The binder covered a surface where a stretch of strands and loops, bearing leucines and polar side chains, meets a charged helix and a loop with adjacent arginines. That surface belongs to a Staphylococcus Rho termination factor N-terminal domain-containing protein, and the binder was an antibody Fv. All structures were predicted by computer, and each outcome was calculated from the modelled interface rather than measured.

Target sequence: MTLYKVEVQFLDGQDDNHLYKIGDIYPRVGIKPTQKRIEELSSDNNRRNVVAISKLDLNKLKLSELRELAEQRGIDDVSTRKKVDLIEALEGAK

Starting design: VH: EVQLVQSGAEVKKPGESLKISCKGSGYDFELWAIGWVRQMPGKGLEWMGMIDPSIDKTYYSEKFKVQVTISADKSISTAYLQWSSLKASDTAMYYCARADVVFSGEIDYWGQGTLVTVSS VL: DIVMTQTPLSLSVTPGQPASISCRSSQSLTFGDLSNVLHWYLQKPGQSPQLLIYENSKLESGVPDRFSGSGSGTDFTLKISRVEAEDVGVYYCMQSLRRPKTFGQGTKVEIK

A model of the two together, with the target as the first chain:
């Protein structure tokens, strides 16, 4: 599953108006958005002509940032995993 | 240009079924919700429910959820409102309306309305 | 359900004079420190409703700047700085924070 950084605040009408703030990670744990929803949120083809989410390139994160993200998303043993293992776990999460 | 074109006025008897339509054009139908709004004669606006075509998910106001069915056919960019058994109290103007699903959920474009008259 | 209460329900205005419509919600519409789930609609005689102001204070495209919206929490106001004949109709506020979406009961604006 690809993860995204929230670029503007929005209410997710497909997730009971969950508030995403700038810097949050889309989707939140337990949500499986459709490809069309991802395209919609990643596009400026909307009423405000702005992109709401952008792809998070996990390979560009520092190890400390990856550990923090992995812990927030419920991945075990974050302090002992290597960067490659953290990225694999984050992308493999369902 | 965004347009929502509704099916024509209906005159029905109590107990009859009815399905009215709302065809969207000038935009990507799947990127927006379609809501249905009732206006009884001389009264205000009542949100009945909506459909999000991208996930084929329908949301109902509790008042309407057992009285109507909301659906869509994405292949022809059309939403529907239907009754299995009309009552005289269903006499009203019915609007379809496009709703934002990305930011704040406002309704930005409305169909012309479909007048439904149910009388004996 | 969030109840939306408008005052006044009817308003008769001399052309060129200001008008103000109040909308009060039964629950706070402030969400994440924003009041962006309150919207205003105008239904002119014999027409469909049209979006006038969205997200409390943003004018929809083509809406004259004599219209403005403001407020927060439970109290919101639509103002028309100079009422014109084309402004006649019924004004509704609507909240989009919680389903079902709910409208105020409407404010009829007439020219005197």
């Amino acid at each position: 599953m690809t993860l995204y950084k929230v670029e503007v605040q929005f209410l997710d009408g497909q997730d009971d108006n969950h508030l995403y703030k700038i810097g949050d990670i889309y989707p939140r744990v337990g949500i499986k958005p459709t490809q069309k929803r991802i395209e919609e949120l990643s596009s400026d083809n909307n009423r405000r002509n702005v992109v709401a989410i952008s792809k998070l390139d996990l390979n560009k994160l520092k190890l400390s940032e990856l550990r923090e993200l992995a812990e927030q998303r419920g991945i075990d043993d974050v302090s002992t995993r290597k960067k490659v293992d953290l990225i694999e776990a984050l992308e493999g999460a369902k | 240009e965004v347009q929502l074109v509704q099916s024509g006025a209906e005159v029905k008897k109590p107990g009859e079924s009815l399905k009215i339509s709302c065809k969207g054009s000038g935009y990507d139908f799947e990127l927006w919700a379609i809501g249905w709004v009732r206006q009884m004669p001389g009264k205000g606006l009542e949100w009945m429910g909506m459909i999000d075509p991208s996930i084929d998910k329908t949301y109902y106001s509790e008042k309407f959820k057992v009285q109507v069915t909301i659906s869509a056919d994405k292949s022809i960019s059309t939403a529907y409102l239907q009754w299995s058994s009309l009552k005289a109290s269903d006499t009203a103007m019915y609007y379809c309306a496009r709703a934002d699903v990305v930011f704040s959920g406002e309704i930005d474009y409305w169909g012309q309305g479909t007048l439904v008259t149910v009388s004996s | 359900d969030i109840v939306m209460t408008q005052t006044p329900l009817s308003l008769s205005v001399t052309p060129g004079q200001p008008a103000s419509i109040s909308c009060r919600s039964s629950q706070s519409l402030t969400f994440g420190d924003l009041s962006n789930v309150l919207h205003w609609y105008l239904q002119k005689p014999g027409q469909s409703p049209q979006l006038l102001i969205y997200e409390n204070s943003k004018l929809e495209s083509g809406v004259p700047d004599r219209f403005s919206g403001s407020g927060s929490g439970t109290d919101f106001t639509l103002k028309i700085s100079r009422v014109e004949a084309e402004d006649v109709g019924v004004y509704y506020c609507m909240q989009s924070l919680r389903r079902p979406k709910t409208f105020g009961q409407g404010t009829k604006v007439e020219i005197k």

Binder residues are marked heavy or light, and all others belong to the target. Numbering runs sequentially along each chain rather than following an antibody scheme. Each trial made one change to the working design, meaning the best design up to that point.

The first trial changed light glutamate 55 to tryptophan, in CDR-L2, and predicted affinity fell. The glutamate had formed a salt bridge with the target's Arg48. The variant could not be placed reliably on the target, so its contacts are unknown, but losing that charge pair is a plausible cause.

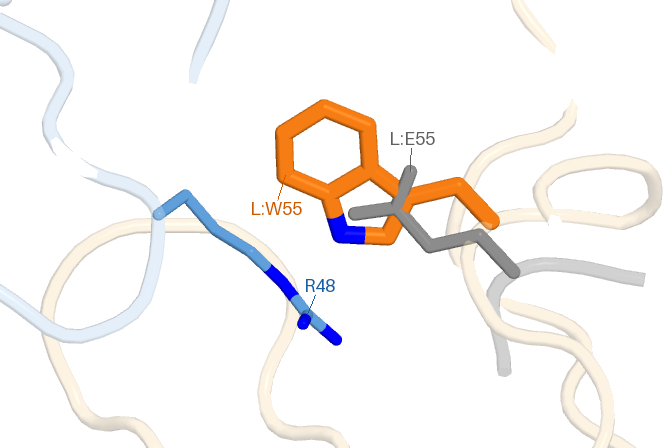
Light glutamate 55 (gray) to tryptophan (orange), with the target's Arg48 in blue. Only one of the repeated predictions is pictured each time, with dashes for its possible hydrogen bonds; a bond that most other predictions lack is treated as absent in the text.

Changing light tyrosine 54 to glutamate, in the adjoining framework, lowered predicted affinity. The tyrosine had only grazed Arg47, and the variant gave no dependable model of the complex. An acid might seem suited to the nearby arginines, but the aromatic ring apparently supplied something that charge could not replace.

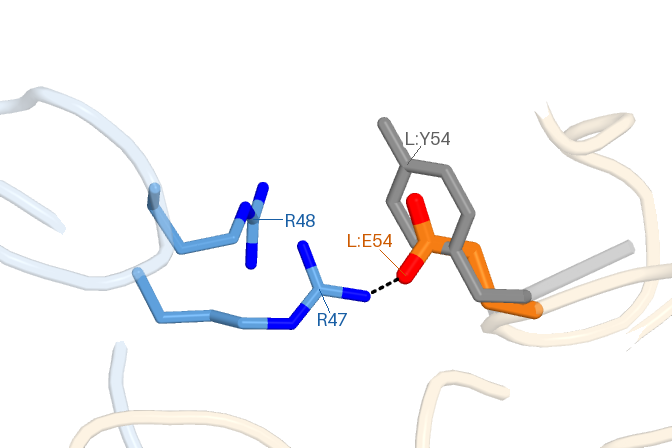
Light tyrosine 54 to glutamate, with the target's Arg47 and Arg48.

With heavy serine 54 changed to aspartate, in CDR-H2, predicted affinity rose. The serine had scarcely reached Gln14, whereas the aspartate hydrogen-bonded to Gln14 and Thr34 and rested against the latter. Elsewhere, heavy Asp28 gained a salt bridge to Lys36, and heavy Val101 a backbone hydrogen bond with Gly13. A longer polar side chain probably spanned a gap that serine could not. The change was kept.

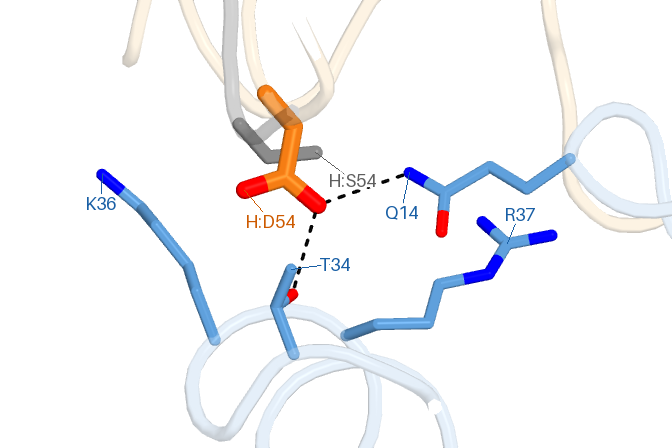
Heavy serine 54 to aspartate, with the target's Gln14, Thr34, Lys36 and Arg37.

In CDR-L1, changing light serine 35 to leucine raised predicted affinity. The serine had no lasting contact, while the leucine settled against Leu11, probably burying more hydrophobic surface. Across the interface, heavy Leu31 and heavy Asp54 engaged Arg37, although CDR-H3 gave up some contacts. The leucine joined the working design.

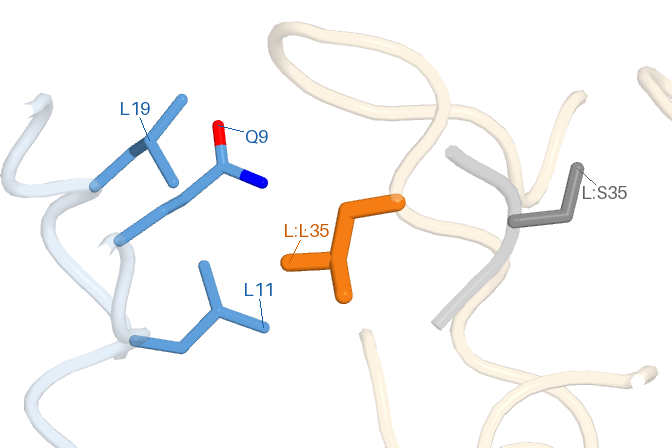
Light serine 35 to leucine, with the target's Gln9, Leu11 and Leu19.

Heavy glutamate 30 to methionine, in CDR-H1, left predicted affinity about level. The glutamate had lain against Lys36 and formed a salt bridge with it, while the methionine merely brushed it. That bridge seemed dispensable, perhaps because heavy Asp28 also paired with the lysine. Changes that made no clear difference were not carried forward.

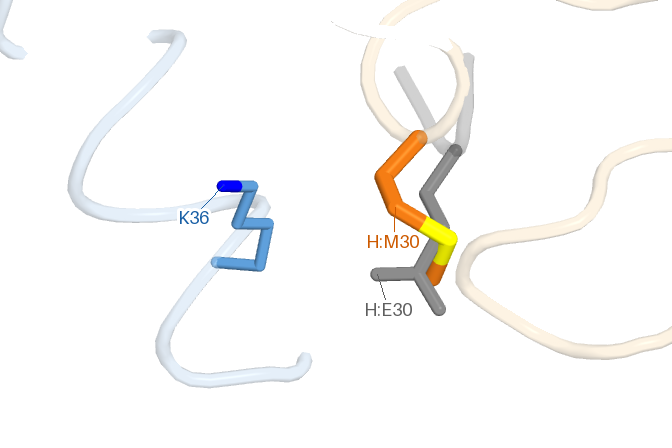
Heavy glutamate 30 to methionine, with the target's Lys36.

When heavy tryptophan 32 was changed to tyrosine, also in CDR-H1, predicted affinity held steady. Both residues lay against Arg47. Aromatic faces suit the flat, positively charged end of an arginine, and the smaller ring appeared sufficient here.

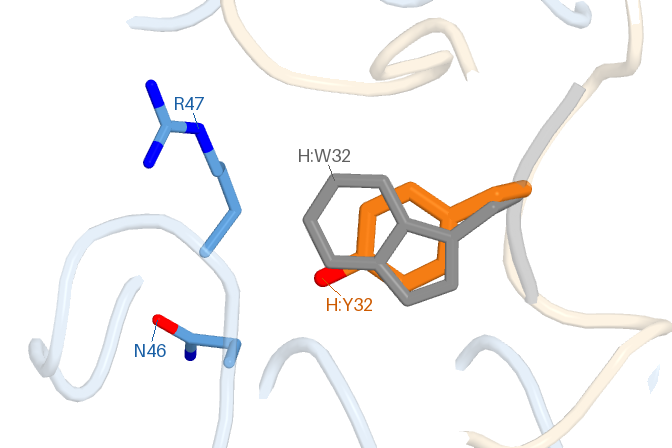
Heavy tryptophan 32 to tyrosine, with the target's Asn46 and Arg47.

Light glutamate 55 to arginine brought a large fall in predicted affinity. The salt bridge with Arg48 disappeared, and the new side chain found no stable partner on the target. Reversing the charge probably replaced attraction with repulsion. Together with the tryptophan result, this pointed to a need for the acid, which stayed in the working design.

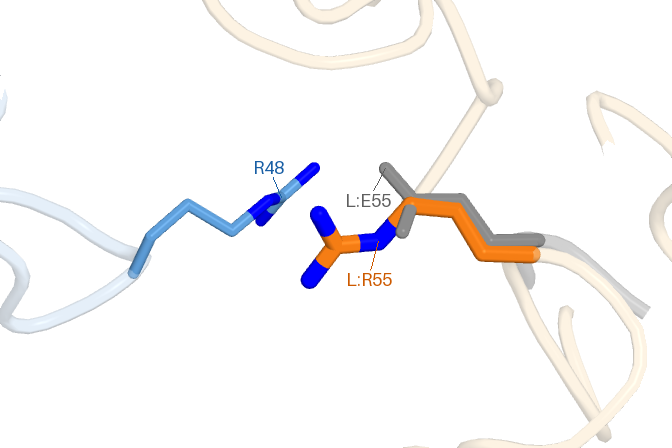
Light glutamate 55 to arginine, with the target's Arg48.

The next trial changed light phenylalanine 31 to tyrosine, in CDR-L1, and predicted affinity was essentially unchanged. Either ring covered Leu11 and Leu19, and the rest of the interface stayed as it was. The added hydroxyl made no new bond to the target, so the shared ring seemed to do the work.

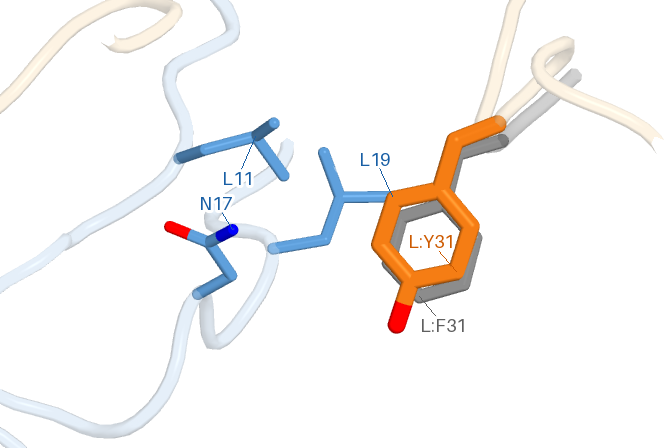
Light phenylalanine 31 to tyrosine, with the target's Leu11, Asn17 and Leu19.

Further along that loop, light valine 37 was changed to glycine, and predicted affinity fell. The valine had sat against Leu11, which glycine, lacking a side chain, no longer reached. A backbone hydrogen bond from light Ser96 to Asn17 was among the other losses. The change probably left a hollow in the hydrophobic contact and may have loosened the loop, and it was dropped.

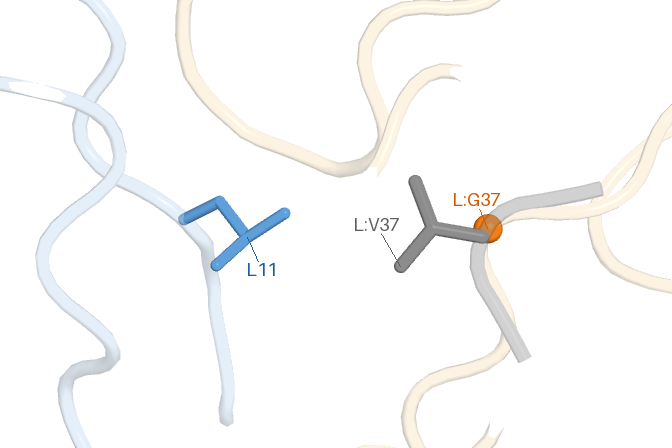
Light valine 37 to glycine, with the target's Leu11.

Changing light tyrosine 54 to lysine lowered predicted affinity. In the working design this framework tyrosine now leaned on Arg48, and the lysine instead put a positive charge beside that arginine. Heavy Phe103 also lost touch with Asn46. Repulsion may have contributed, but since glutamate had also fared poorly here, loss of the ring was the likelier common cause. The tyrosine stayed.

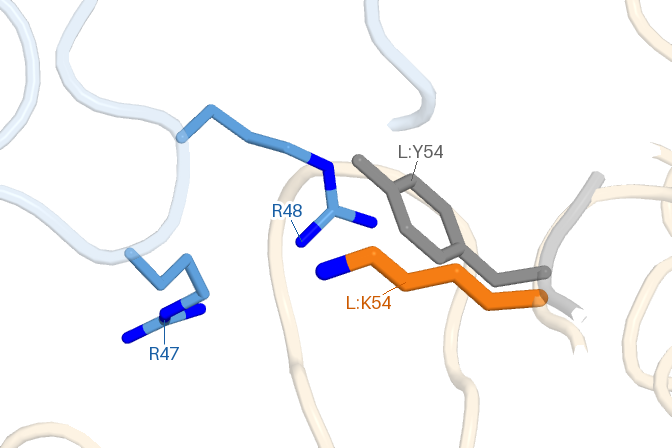
Light tyrosine 54 to lysine, with the target's Arg47 and Arg48.

With light valine 37 changed to tryptophan, predicted affinity fell sharply. The tryptophan still touched Leu11, as the valine had, but in CDR-H3 heavy Asp100 and heavy Phe103 came away from Arg47, and heavy Val101 from Gln14. New contacts elsewhere evidently did not compensate. The bulky ring may have crowded its neighbours, which, with the glycine result, suggested a space about the size of the valine that was retained.

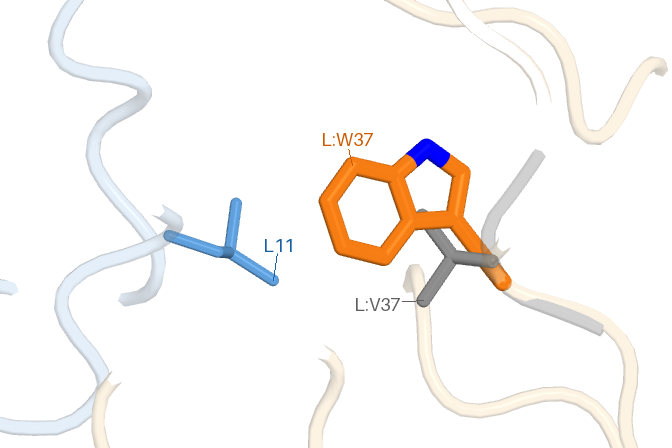
Light valine 37 to tryptophan, with the target's Leu11.

Heavy aspartate 54 to histidine made little difference to predicted affinity. The histidine preserved the hydrogen bonds to Gln14 and Thr34, and exchanged the salt bridge with Arg37 for close contact with Lys36 and Arg37. This suggested that the shared hydrogen bonds mattered more than negative charge, although the added packing may have offset the lost bridge.

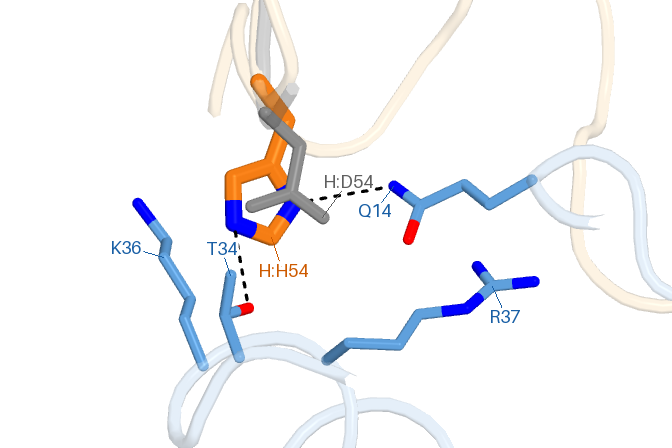
Heavy aspartate 54 to histidine, with the target's Gln14, Thr34, Lys36 and Arg37.

After light aspartate 33 was changed to asparagine, in CDR-L1, predicted affinity remained much the same. The aspartate had made a backbone hydrogen bond to Gln9, whereas the asparagine had no consistent contact. Neither that bond nor the charge appeared to contribute much.

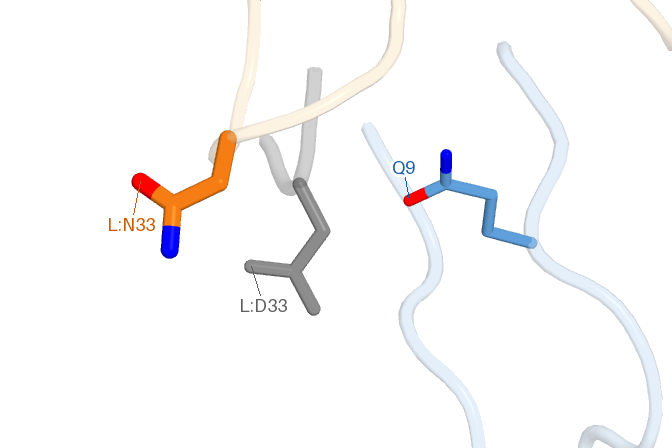
Light aspartate 33 to asparagine, with the target's Gln9.

In CDR-H3, heavy valine 101 to proline left predicted affinity roughly where it was. The proline kept the backbone-to-backbone hydrogen bond with Gly13 but lost the valine's packing against Gly13 and Gln14. Proline cannot donate a backbone hydrogen bond, yet its carbonyl can still accept one, so this position may have acted mainly through its main chain.

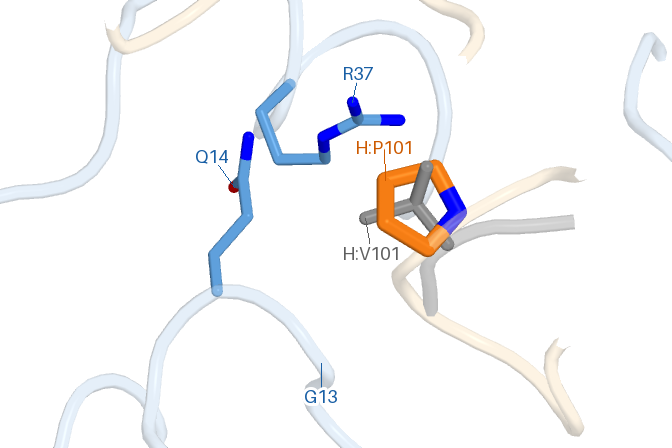
Heavy valine 101 to proline, with the target's Gly13, Gln14 and Arg37.

One position earlier, heavy aspartate 100 was changed to threonine, and predicted affinity rose. Both side chains rested against Arg47, and the aspartate had formed no salt bridge with it. Heavy Val101 gained contact with Arg37 and light Leu97 with Leu11, while heavy Val102 lost Arg37 and heavy Phe103 lost Phe10 and Ala52. These exchanges do not clearly explain the gain, though a neutral residue may be easier to bury than an unpaired acid. The threonine was carried forward.

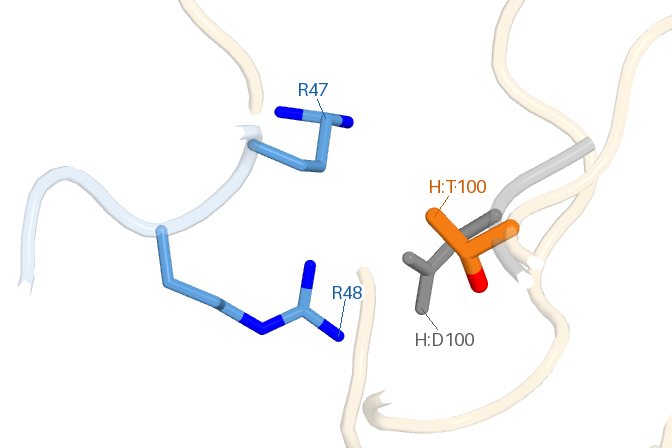
Heavy aspartate 100 to threonine, with the target's Arg47 and Arg48.

Changing heavy phenylalanine 103 to isoleucine, also in CDR-H3, produced a fall in predicted affinity. The ring had nestled among Leu41, Asn46, Arg47 and Arg48. The isoleucine kept the backbone hydrogen bond with Leu11 but packed only against Phe10 and Arg48, and heavy Thr100 slipped off Arg47. The smaller, branched side chain probably could not fill the space as a broad ring did. The phenylalanine remained.

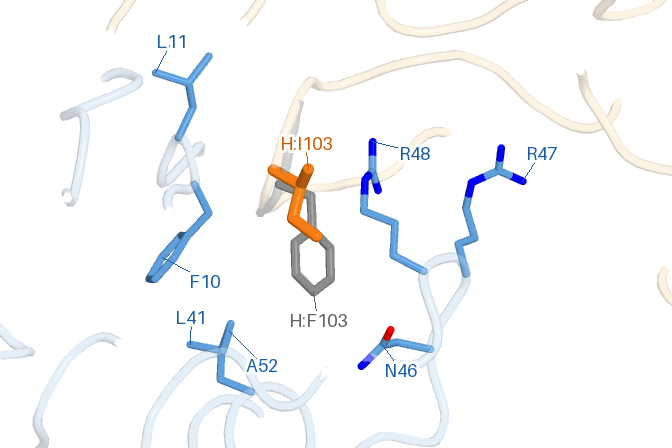
Heavy phenylalanine 103 to isoleucine, with target residues including Phe10, Leu11, Leu41, Asn46, Arg47 and Arg48.

When heavy leucine 31 was changed to glutamine, in CDR-H1, predicted affinity hardly moved. The glutamine retained the backbone hydrogen bond to Arg37 and the contact with Glu40, but not the leucine's packing along Lys36 and Arg37. Neighbouring heavy Glu30 traded its Lys36 salt bridge for a backbone hydrogen bond to Arg37. This face of the helix seemed to accept several arrangements.

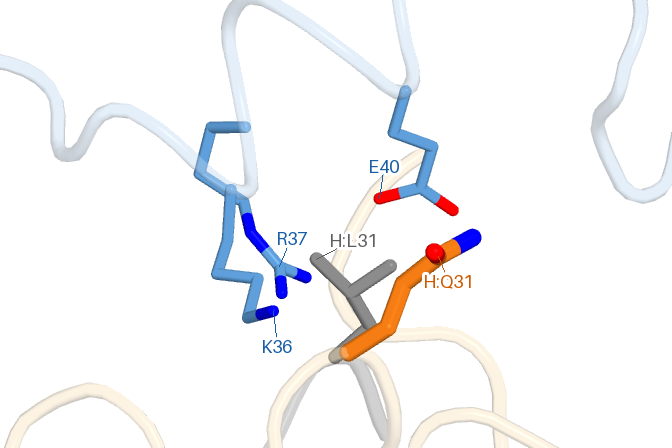
Heavy leucine 31 to glutamine, with the target's Lys36, Arg37 and Glu40.

Light tyrosine 54 to phenylalanine had no appreciable effect on predicted affinity. The phenylalanine lay against Arg48 just as the tyrosine had. Set beside the falls with glutamate and lysine, this implied that the ring mattered and its hydroxyl did not.

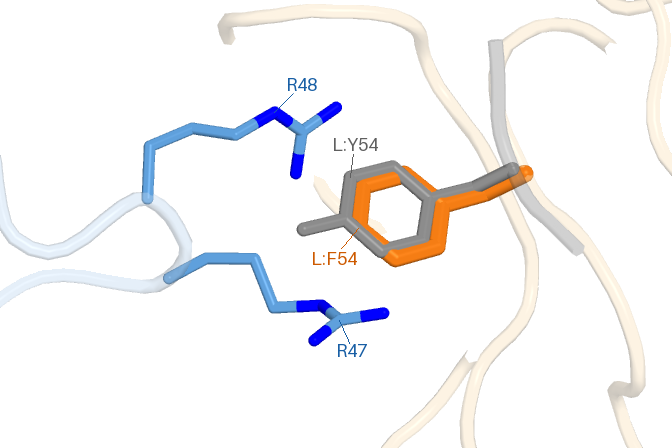
Light tyrosine 54 to phenylalanine, with the target's Arg47 and Arg48.

The best design overall combined heavy serine 54 to aspartate, light serine 35 to leucine and heavy aspartate 100 to threonine. Its predicted affinity was far above that of the starting design, and its interface was modelled with confidence.

Final design: VH: EVQLVQSGAEVKKPGESLKISCKGSGYDFELWAIGWVRQMPGKGLEWMGMIDPDIDKTYYSEKFKVQVTISADKSISTAYLQWSSLKASDTAMYYCARATVVFSGEIDYWGQGTLVTVSS VL: DIVMTQTPLSLSVTPGQPASISCRSSQSLTFGDLLNVLHWYLQKPGQSPQLLIYENSKLESGVPDRFSGSGSGTDFTLKISRVEAEDVGVYYCMQSLRRPKTFGQGTKVEIK

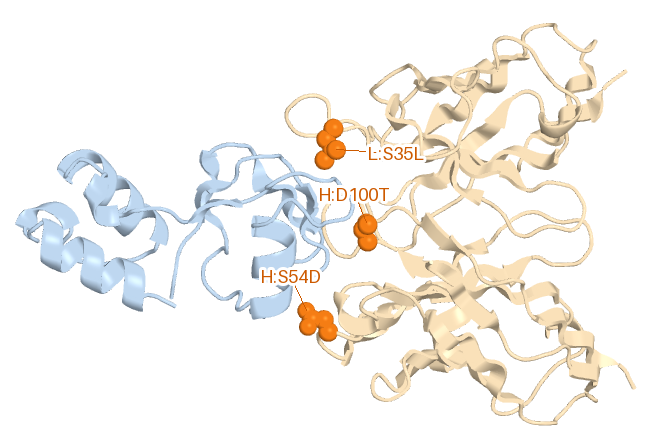
The whole final complex, with the target pale blue, the binder pale orange and the side chains that differ from the start as orange spheres.

Around the target's Arg47 and Arg48, the predictions favored well-placed acids alongside aromatic rings: glutamate at light 55, tyrosine or phenylalanine at light 54, phenylalanine at heavy 103, and tryptophan or tyrosine equally at heavy 32. Heavy Glu106, heavy Asp108 and light Glu60 also formed salt bridges there, but were not varied. Being near an arginine was not enough to justify an acid, since threonine did better than aspartate at heavy 100.

Against Leu11, they favored hydrophobic side chains of fitting size, with leucine at light 35 and valine at light 37. At heavy 54 they preferred a residue able to hydrogen-bond to both Gln14 and Thr34, whether aspartate or histidine. Heavy 30, 31 and 101 and light 31 and 33 tolerated the replacements tried. The predictions argued against giving up the acid at light 55, above all for a positive charge, against replacing the rings at light 54 or heavy 103, and against either emptying or overfilling the space at light 37.